# Side-chain recognition at an IrrE N-terminal-like domain

The target is the IrrE N-terminal-like domain-containing protein of Desulfosporosinus metallidurans.

Target sequence: MIKGRTNWTIAHELGHIILNHFIEFDIDNLNDEEHDILDREAEIFARELLMPREWVKSNCEHPLTISILAKLKNLFDVSWQAITYRLDELNIYSKDYVLSLHEARKIEKET

Starting minibinder: LSFFFNFENPKDVAKGVVELVKQVYEKNKESGSEEEKEEFKELLEDAVDILEDMKDGMPYPDYIDEILKAIKELLQ

Computed backbone of the complex, before any changes:
Amino acid sequence: MIKGRTNWTIAHELGHIILNHFIEFDIDNLNDEEHDILDREAEIFARELLMPREWVKSNCEHPLTISILAKLKNLFDVSWQAITYRLDELNIYSKDYVLSLHEARKIEKET
Amino acid sequence: LSFFFNFENPKDVAKGVVELVKQVYEKNKESGSEEEKEEFKELLEDAVDILEDMKDGMPYPDYIDEILKAIKELLQ
Repeated sequence: MIKGRTNWTIAHELGHIILNHFIEFDIDNLNDEEHDILDREAEIFARELLMPREWVKSNCEHPLTISILAKLKNLFDVSWQAITYRLDELNIYSKDYVLSLHEARKIEKET
Repeated sequence: LSFFFNFENPKDVAKGVVELVKQVYEKNKESGSEEEKEEFKELLEDAVDILEDMKDGMPYPDYIDEILKAIKELLQ
């Protein structure tokens, strides 16, 4: 495992390459809208590459706990935001439910 | 990007990525300037390095090898 970078960051960079963003766009002169579109495309690529539906379903234990969520995050080597988005995108757990687990952990740590 | 939705398993993901990189390669070969062709070759070399690094961090790296093989063949 690369300690200074997650597979999420690496796969996101790969998405820009494979989606031809550096060639088809003047990367030095993107406006805000173009930047957001290209970034969203690279995010979609990274989620599909790193978190195939079959693997998410088979490795997600139920009911979801913060410990299980942390296990999933570490297994796929992605950001908290990425695994949260993918669970919601796949209709496994809503974003609101996953966020509630994060808030419960945050409160415990702030005591 | 309909290509990136609803892939069920890693093997189908790998096939989709391979098809995409081949399409982009052919597009750059047919319509790219010499500078753009050279830039894309360098980008593919970077992609190989990226994929090699990802293999070390992944629990099931076999489908990454399929993508690596395809890119290395394009670089020959």

The structures and binding effects described here are computed, so they are plausible estimates and not measurements.

## Side chains along the three binder helices

The first variant carries L20→F in binder helix 1, where the leucine packs against the target's I18 and L19. Predicted binding is much weaker, and the starting design remains the incumbent. The phenylalanine reaches the same residues, but far away the binder's E8 loses its packing and salt bridge with target R53, and N9 leaves target E54. A rigid ring may fit this aliphatic patch only by shifting the binder.

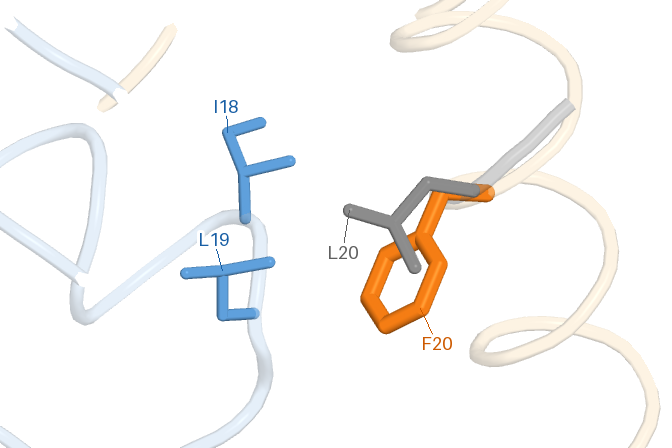
L20→F beside target I18 and L19, with the old side chain in gray, the new one in orange and target residues in blue. The close-ups each come from a single predicted structure, whose polar contacts are dashed; the discussion ignores those that don't recur across predictions.

In helix 2, F40→W replaces a ring that rests on target I23. The variant is predicted to bind more weakly and is set aside. Tryptophan still meets I23, while the binder's E8 now lies near the like-charged target E54. The broader indole may sit less comfortably here, although the local contacts do not explain the loss.

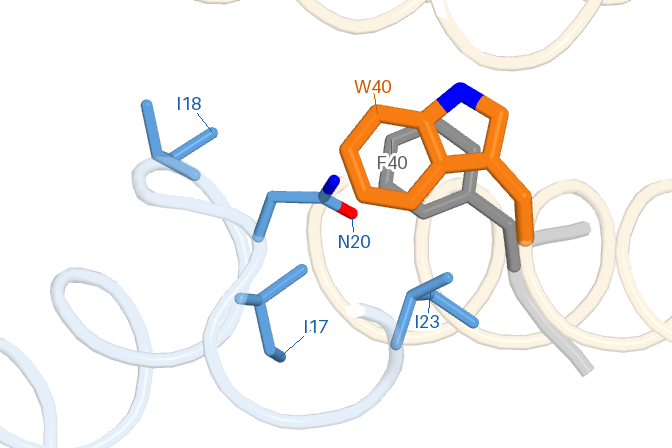
F40→W with target I17, I18, N20 and I23.

Y63→F alters a helix 3 tyrosine that packs on target W55 and hydrogen-bonds to the backbone of target L49. Weaker predicted binding leaves the incumbent in place. The phenyl ring lies against both L49 and W55 but cannot make the hydrogen bond. Binder Y60 gains one to target N59, and E8 stops packing on target R53. The missing hydroxyl is the likeliest cost, since it paired with a backbone group in otherwise nonpolar surroundings.

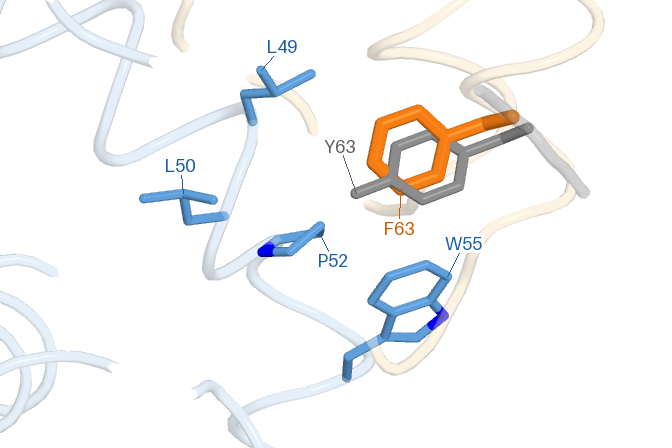
Y63→F with target L49, L50, P52 and W55.

F40→Y returns to the binder ring on target I23. Predicted binding is stronger, and this variant becomes the incumbent. The tyrosine keeps the I23 contact and shows no new hydrogen bond, so the contacts leave the gain unexplained. Perhaps a single ring with a polar tip suits a site close to the target's polar N20.

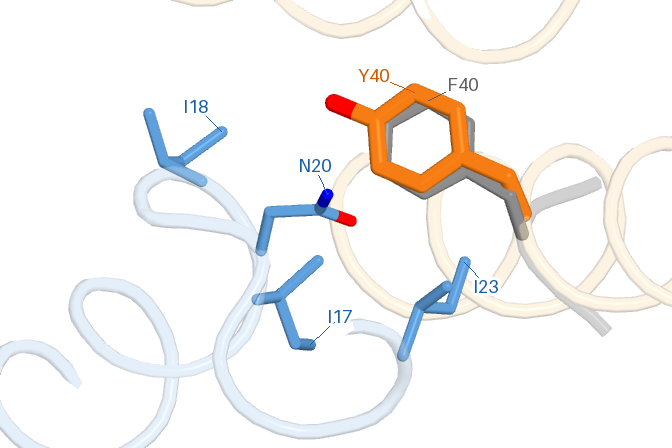
F40→Y with target I17, I18, N20 and I23.

## Helix 2 and the N-terminal loop

With Y40 in place, I50→L changes a helix 2 residue that lies against target I10 and L14. Binding is predicted to be much weaker, and I50 stays. The variant has no reliable docked arrangement, so its contacts cannot be read. Leucine matches isoleucine in size but branches one carbon farther from the backbone, which suggests that shape matters here as well as hydrophobicity.

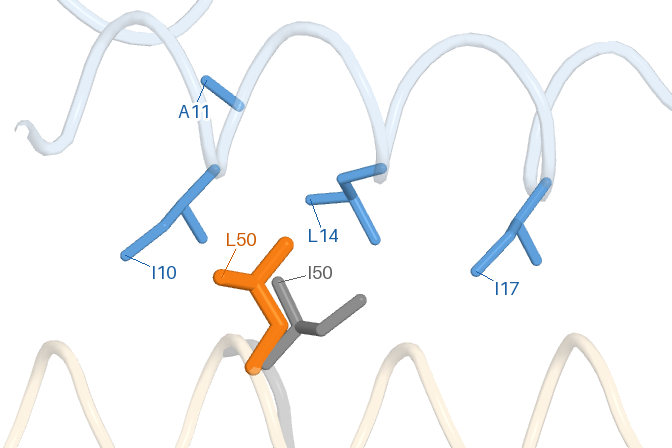
I50→L, with the variant overlaid on the incumbent's pose, near target I10, A11, L14 and I17.

E8→H falls in the binder's N-terminal loop. The glutamate packs on target R53, forms a salt bridge with it, and shares a backbone hydrogen bond with target E54. This change weakens predicted binding and is not kept. Histidine holds no consistent contact with the target, while neighboring F7 settles against target E48. Removing the negative charge probably loosens the loop's attachment beside the arginine.

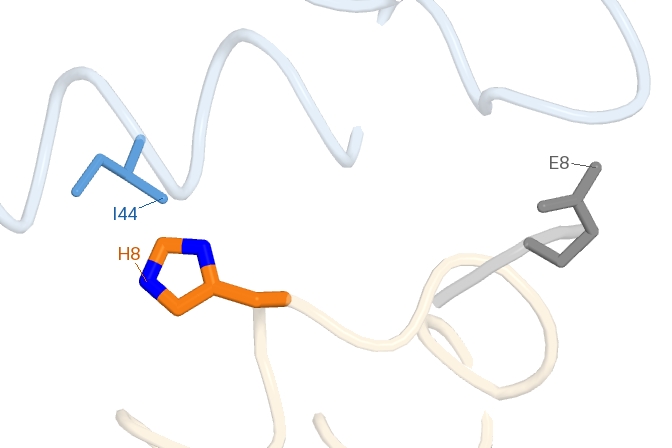
E8→H, with the incumbent overlaid on the variant's pose, near target I44.

The next variant puts E39→W in helix 2, at a glutamate that leans on target I23. Predicted binding falls steeply, so the incumbent stands. The model cannot place this binder with confidence. Although tryptophan might seem a natural partner for isoleucine, binder E36, Y40 and L43 already gather around I23, and there may be no room for an indole.

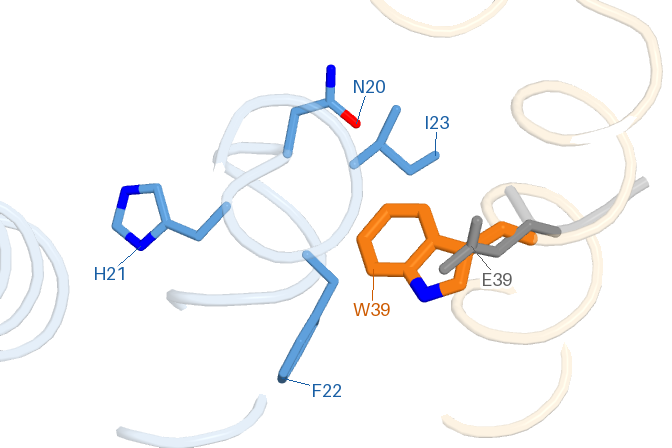
E39→W, with the variant overlaid on the incumbent's pose, near target N20, H21, F22 and I23.

L51→G removes a helix 2 side chain that packs against target L14. The result is much weaker predicted binding, and the leucine is retained. Glycine scarcely reaches L14. Binder M54 now contacts that residue, V17 meets target I18 and A47 meets target I17, but the E8 salt bridge to target R53 disappears, as do the contacts of N9 with target E54 and V13 with target L49. The rearrangement apparently cannot make up for the missing side chain, and glycine also tends to destabilize helices.

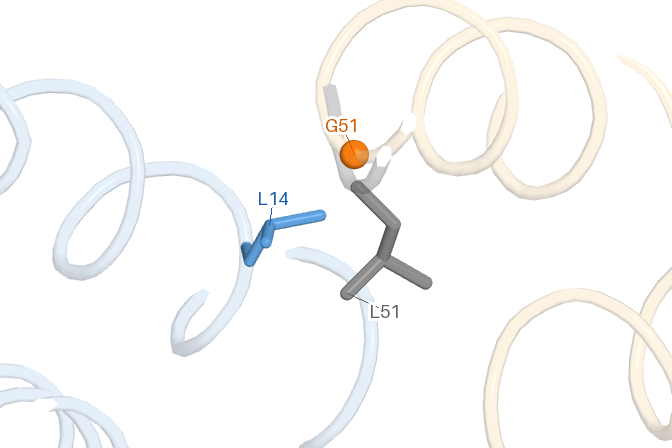
L51→G beside target L14.

## Helix 1 and the loops

L20→Y tries another ring in place of the binder leucine on target I18 and L19. The variant binds more weakly in the prediction and is dropped. Tyrosine keeps both contacts and hydrogen-bonds to the L19 backbone. Binder I64 reaches target L49, but the salt bridge from E8 to target R53 is lost again. The hydrogen bond may explain why the penalty is smaller than with phenylalanine, yet both rings seem to fit less well than leucine.

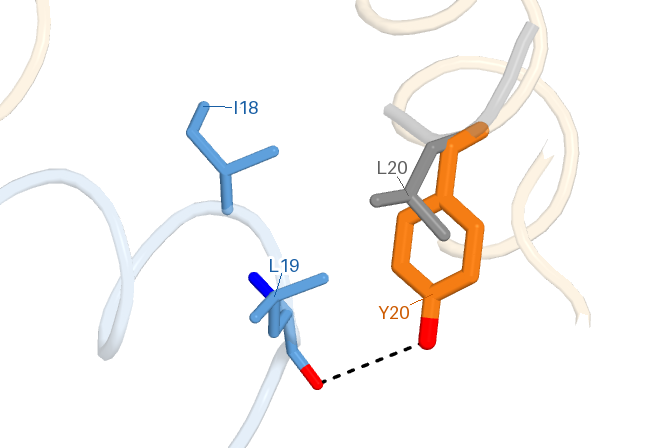
L20→Y beside target I18 and L19.

In the loop before helix 3, Y60→H replaces a binder tyrosine that lies against target W55. Predicted binding is far weaker, and the incumbent is unchanged. Histidine still touches W55, and binder E8 comes close to the like charge of target E54. A smaller, more polar ring probably covers the tryptophan less effectively, though the contacts alone do not account for so large a loss.

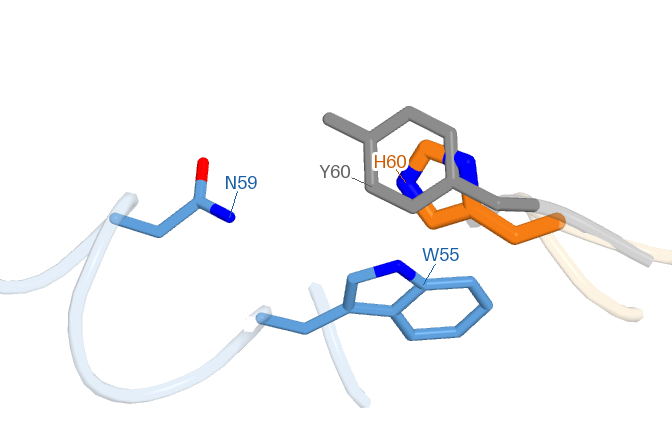
Y60→H with target W55 and N59.

F7→W enlarges a residue of the N-terminal loop that only grazes target E48 and R53. Here predicted binding is stronger, and the variant, carrying both W7 and Y40, becomes the incumbent. The tryptophan packs on target F45 and E48, and its backbone hydrogen-bonds to R53, as does that of binder F5. Binder V17 and A47 gain contacts with target I18 and I17, respectively, while E8 gives up its salt bridge with R53 and L20 leaves target L19. The indole plausibly spans a gap that phenylalanine left open and helps seat the loop.

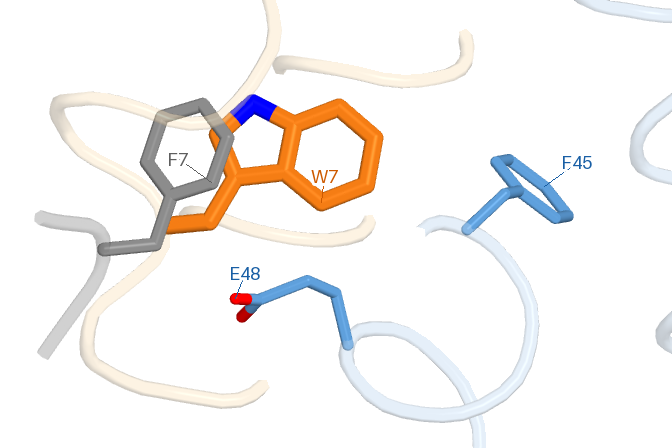
F7→W beside target F45 and E48.

## The middle of helix 2 and the ends of the interface

On this new background, L51→Y revisits the binder leucine facing target L14. Binding is predicted to weaken sharply, and the change is discarded. No dependable pose emerges. Together with the glycine variant, this suggests a space fitted to a medium aliphatic side chain, which glycine leaves empty and tyrosine overfills.

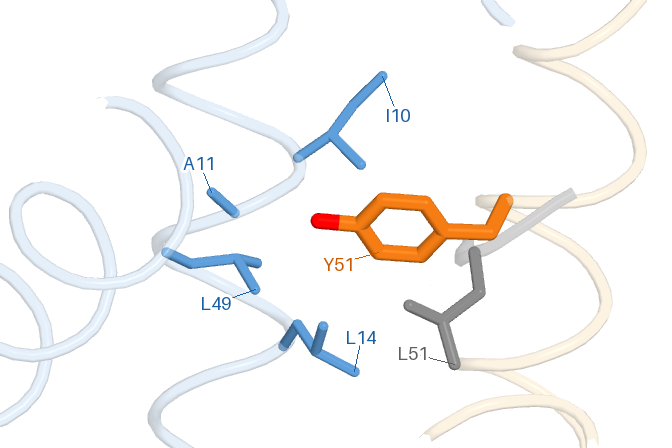
L51→Y, with the variant overlaid on the incumbent's pose, near target I10, A11, L14 and L49.

One helical turn earlier, A47→L lengthens a binder side chain that touches target I17. Predicted binding is much weaker, so alanine stays. The leucine contacts target L14 instead, while binder D53 loses target I2 and M54 loses target A11. The added bulk likely pushes helix 2 out of its close fit.

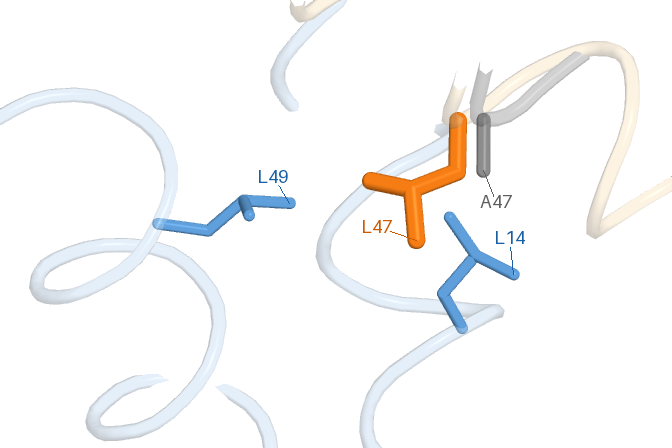
A47→L, with the incumbent overlaid on the variant's pose, near target L14 and L49.

E8→H is now tested next to W7. In this incumbent the glutamate packs on target R53, forms a salt bridge with target K57, and makes backbone hydrogen bonds with R53 and E54. Predicted binding again weakens, and E8 is kept. Histidine preserves the backbone bonds but neither the packing nor the salt bridge. Elsewhere, binder V13 gains target P52 and D53 loses target I2. Since the backbone pairing survives, the acidic side chain appears to matter in its own right.

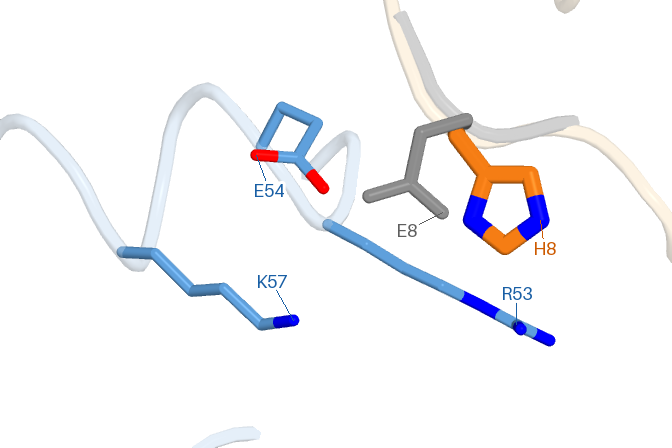
E8→H with target R53, E54 and K57.

L43→Y changes the helix 2 leucine nestled among target I17, F22 and I23. The prediction is for weaker binding, and the incumbent holds. Tyrosine keeps the same partners. Binder Y40 gains a hydrogen bond to the target I18 backbone, E8 regains its salt bridge with target R53, and L20 returns to target L19. However, W7 loses its backbone bond to R53, and V17 and A47 part from target I18 and I17. The larger ring may prop the helices away from those isoleucines.

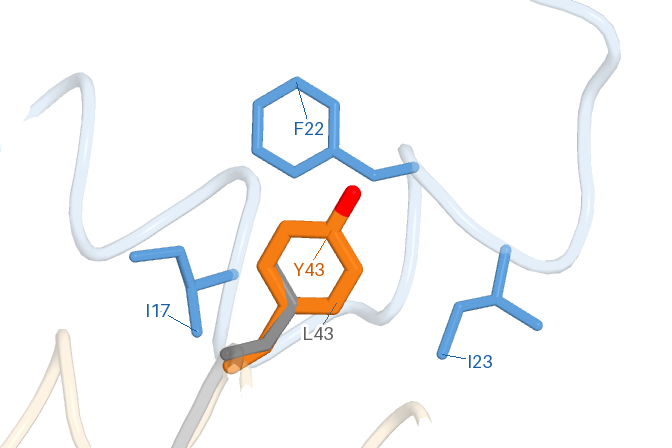
L43→Y with target I17, F22 and I23.

Y63→V shortens the binder tyrosine that hydrogen-bonds to the target L49 backbone and now packs on target P52 and W55. Predicted binding is far weaker, and the change is rejected. Valine makes no lasting contact with the target. Binder Y60 takes over the bond to L49 and M58 meets target L50, while F3 leaves target L19 and the E8 salt bridge moves from target K57 to R53. Phenylalanine cost less on the earlier background, which suggests that both ring and hydroxyl contribute.

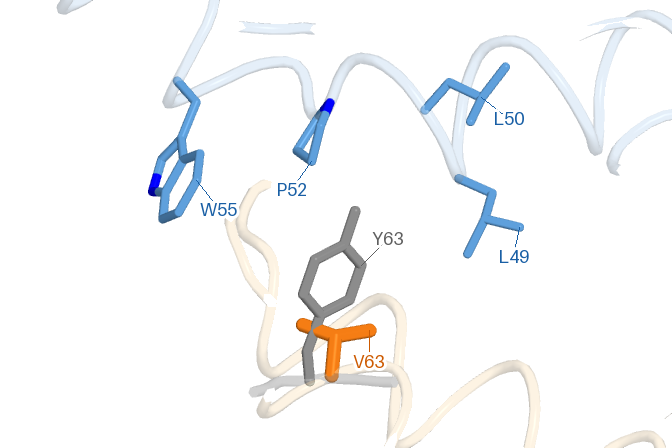
Y63→V with target L49, L50, P52 and W55.

## The interface as a whole

The best design carries F7→W and F40→Y. It has a confidently modelled interface and stronger predicted binding than the start.

Final sequence: LSFFFNWENPKDVAKGVVELVKQVYEKNKESGSEEEKEEYKELLEDAVDILEDMKDGMPYPDYIDEILKAIKELLQ

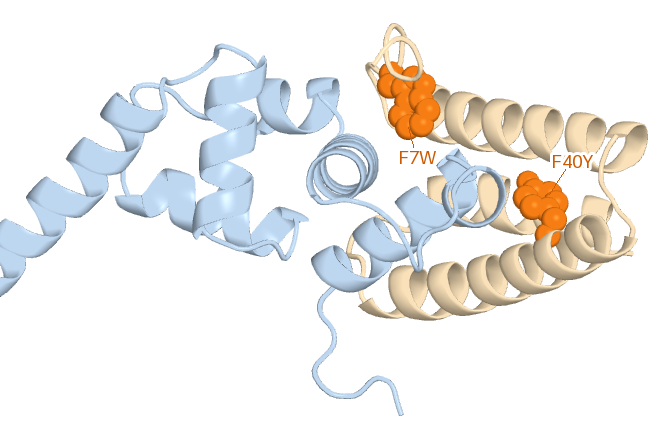
The whole final complex, with the target in pale blue, the binder in pale orange and the changed side chains as orange spheres.

The predictions favor closely fitted aliphatic side chains over the target's hydrophobic stretch from I10 to I23. Binder I50 and L51 cover target L14, a small A47 sits against I17, L43 lies among I17, F22 and I23, and L20 rests on I18. Rings at binder positions 20, 43 and 51 are disfavored, as are extra bulk at 47, glycine at 51 and even the isomeric leucine at 50.

Aromatic residues are favored around this core, each in a particular form. Target F45 and E48 suit tryptophan at binder position 7. Target I23 prefers tyrosine at 40, with tryptophan best avoided at both 39 and 40. Target W55 favors tyrosines at 60 and 63 over the smaller replacements tried, with Y63 also bonding to the L49 backbone.

At the charged edge, the predictions favor glutamate over histidine at binder position 8, within reach of target R53 and K57, in a loop whose backbone pairs with R53 and E54.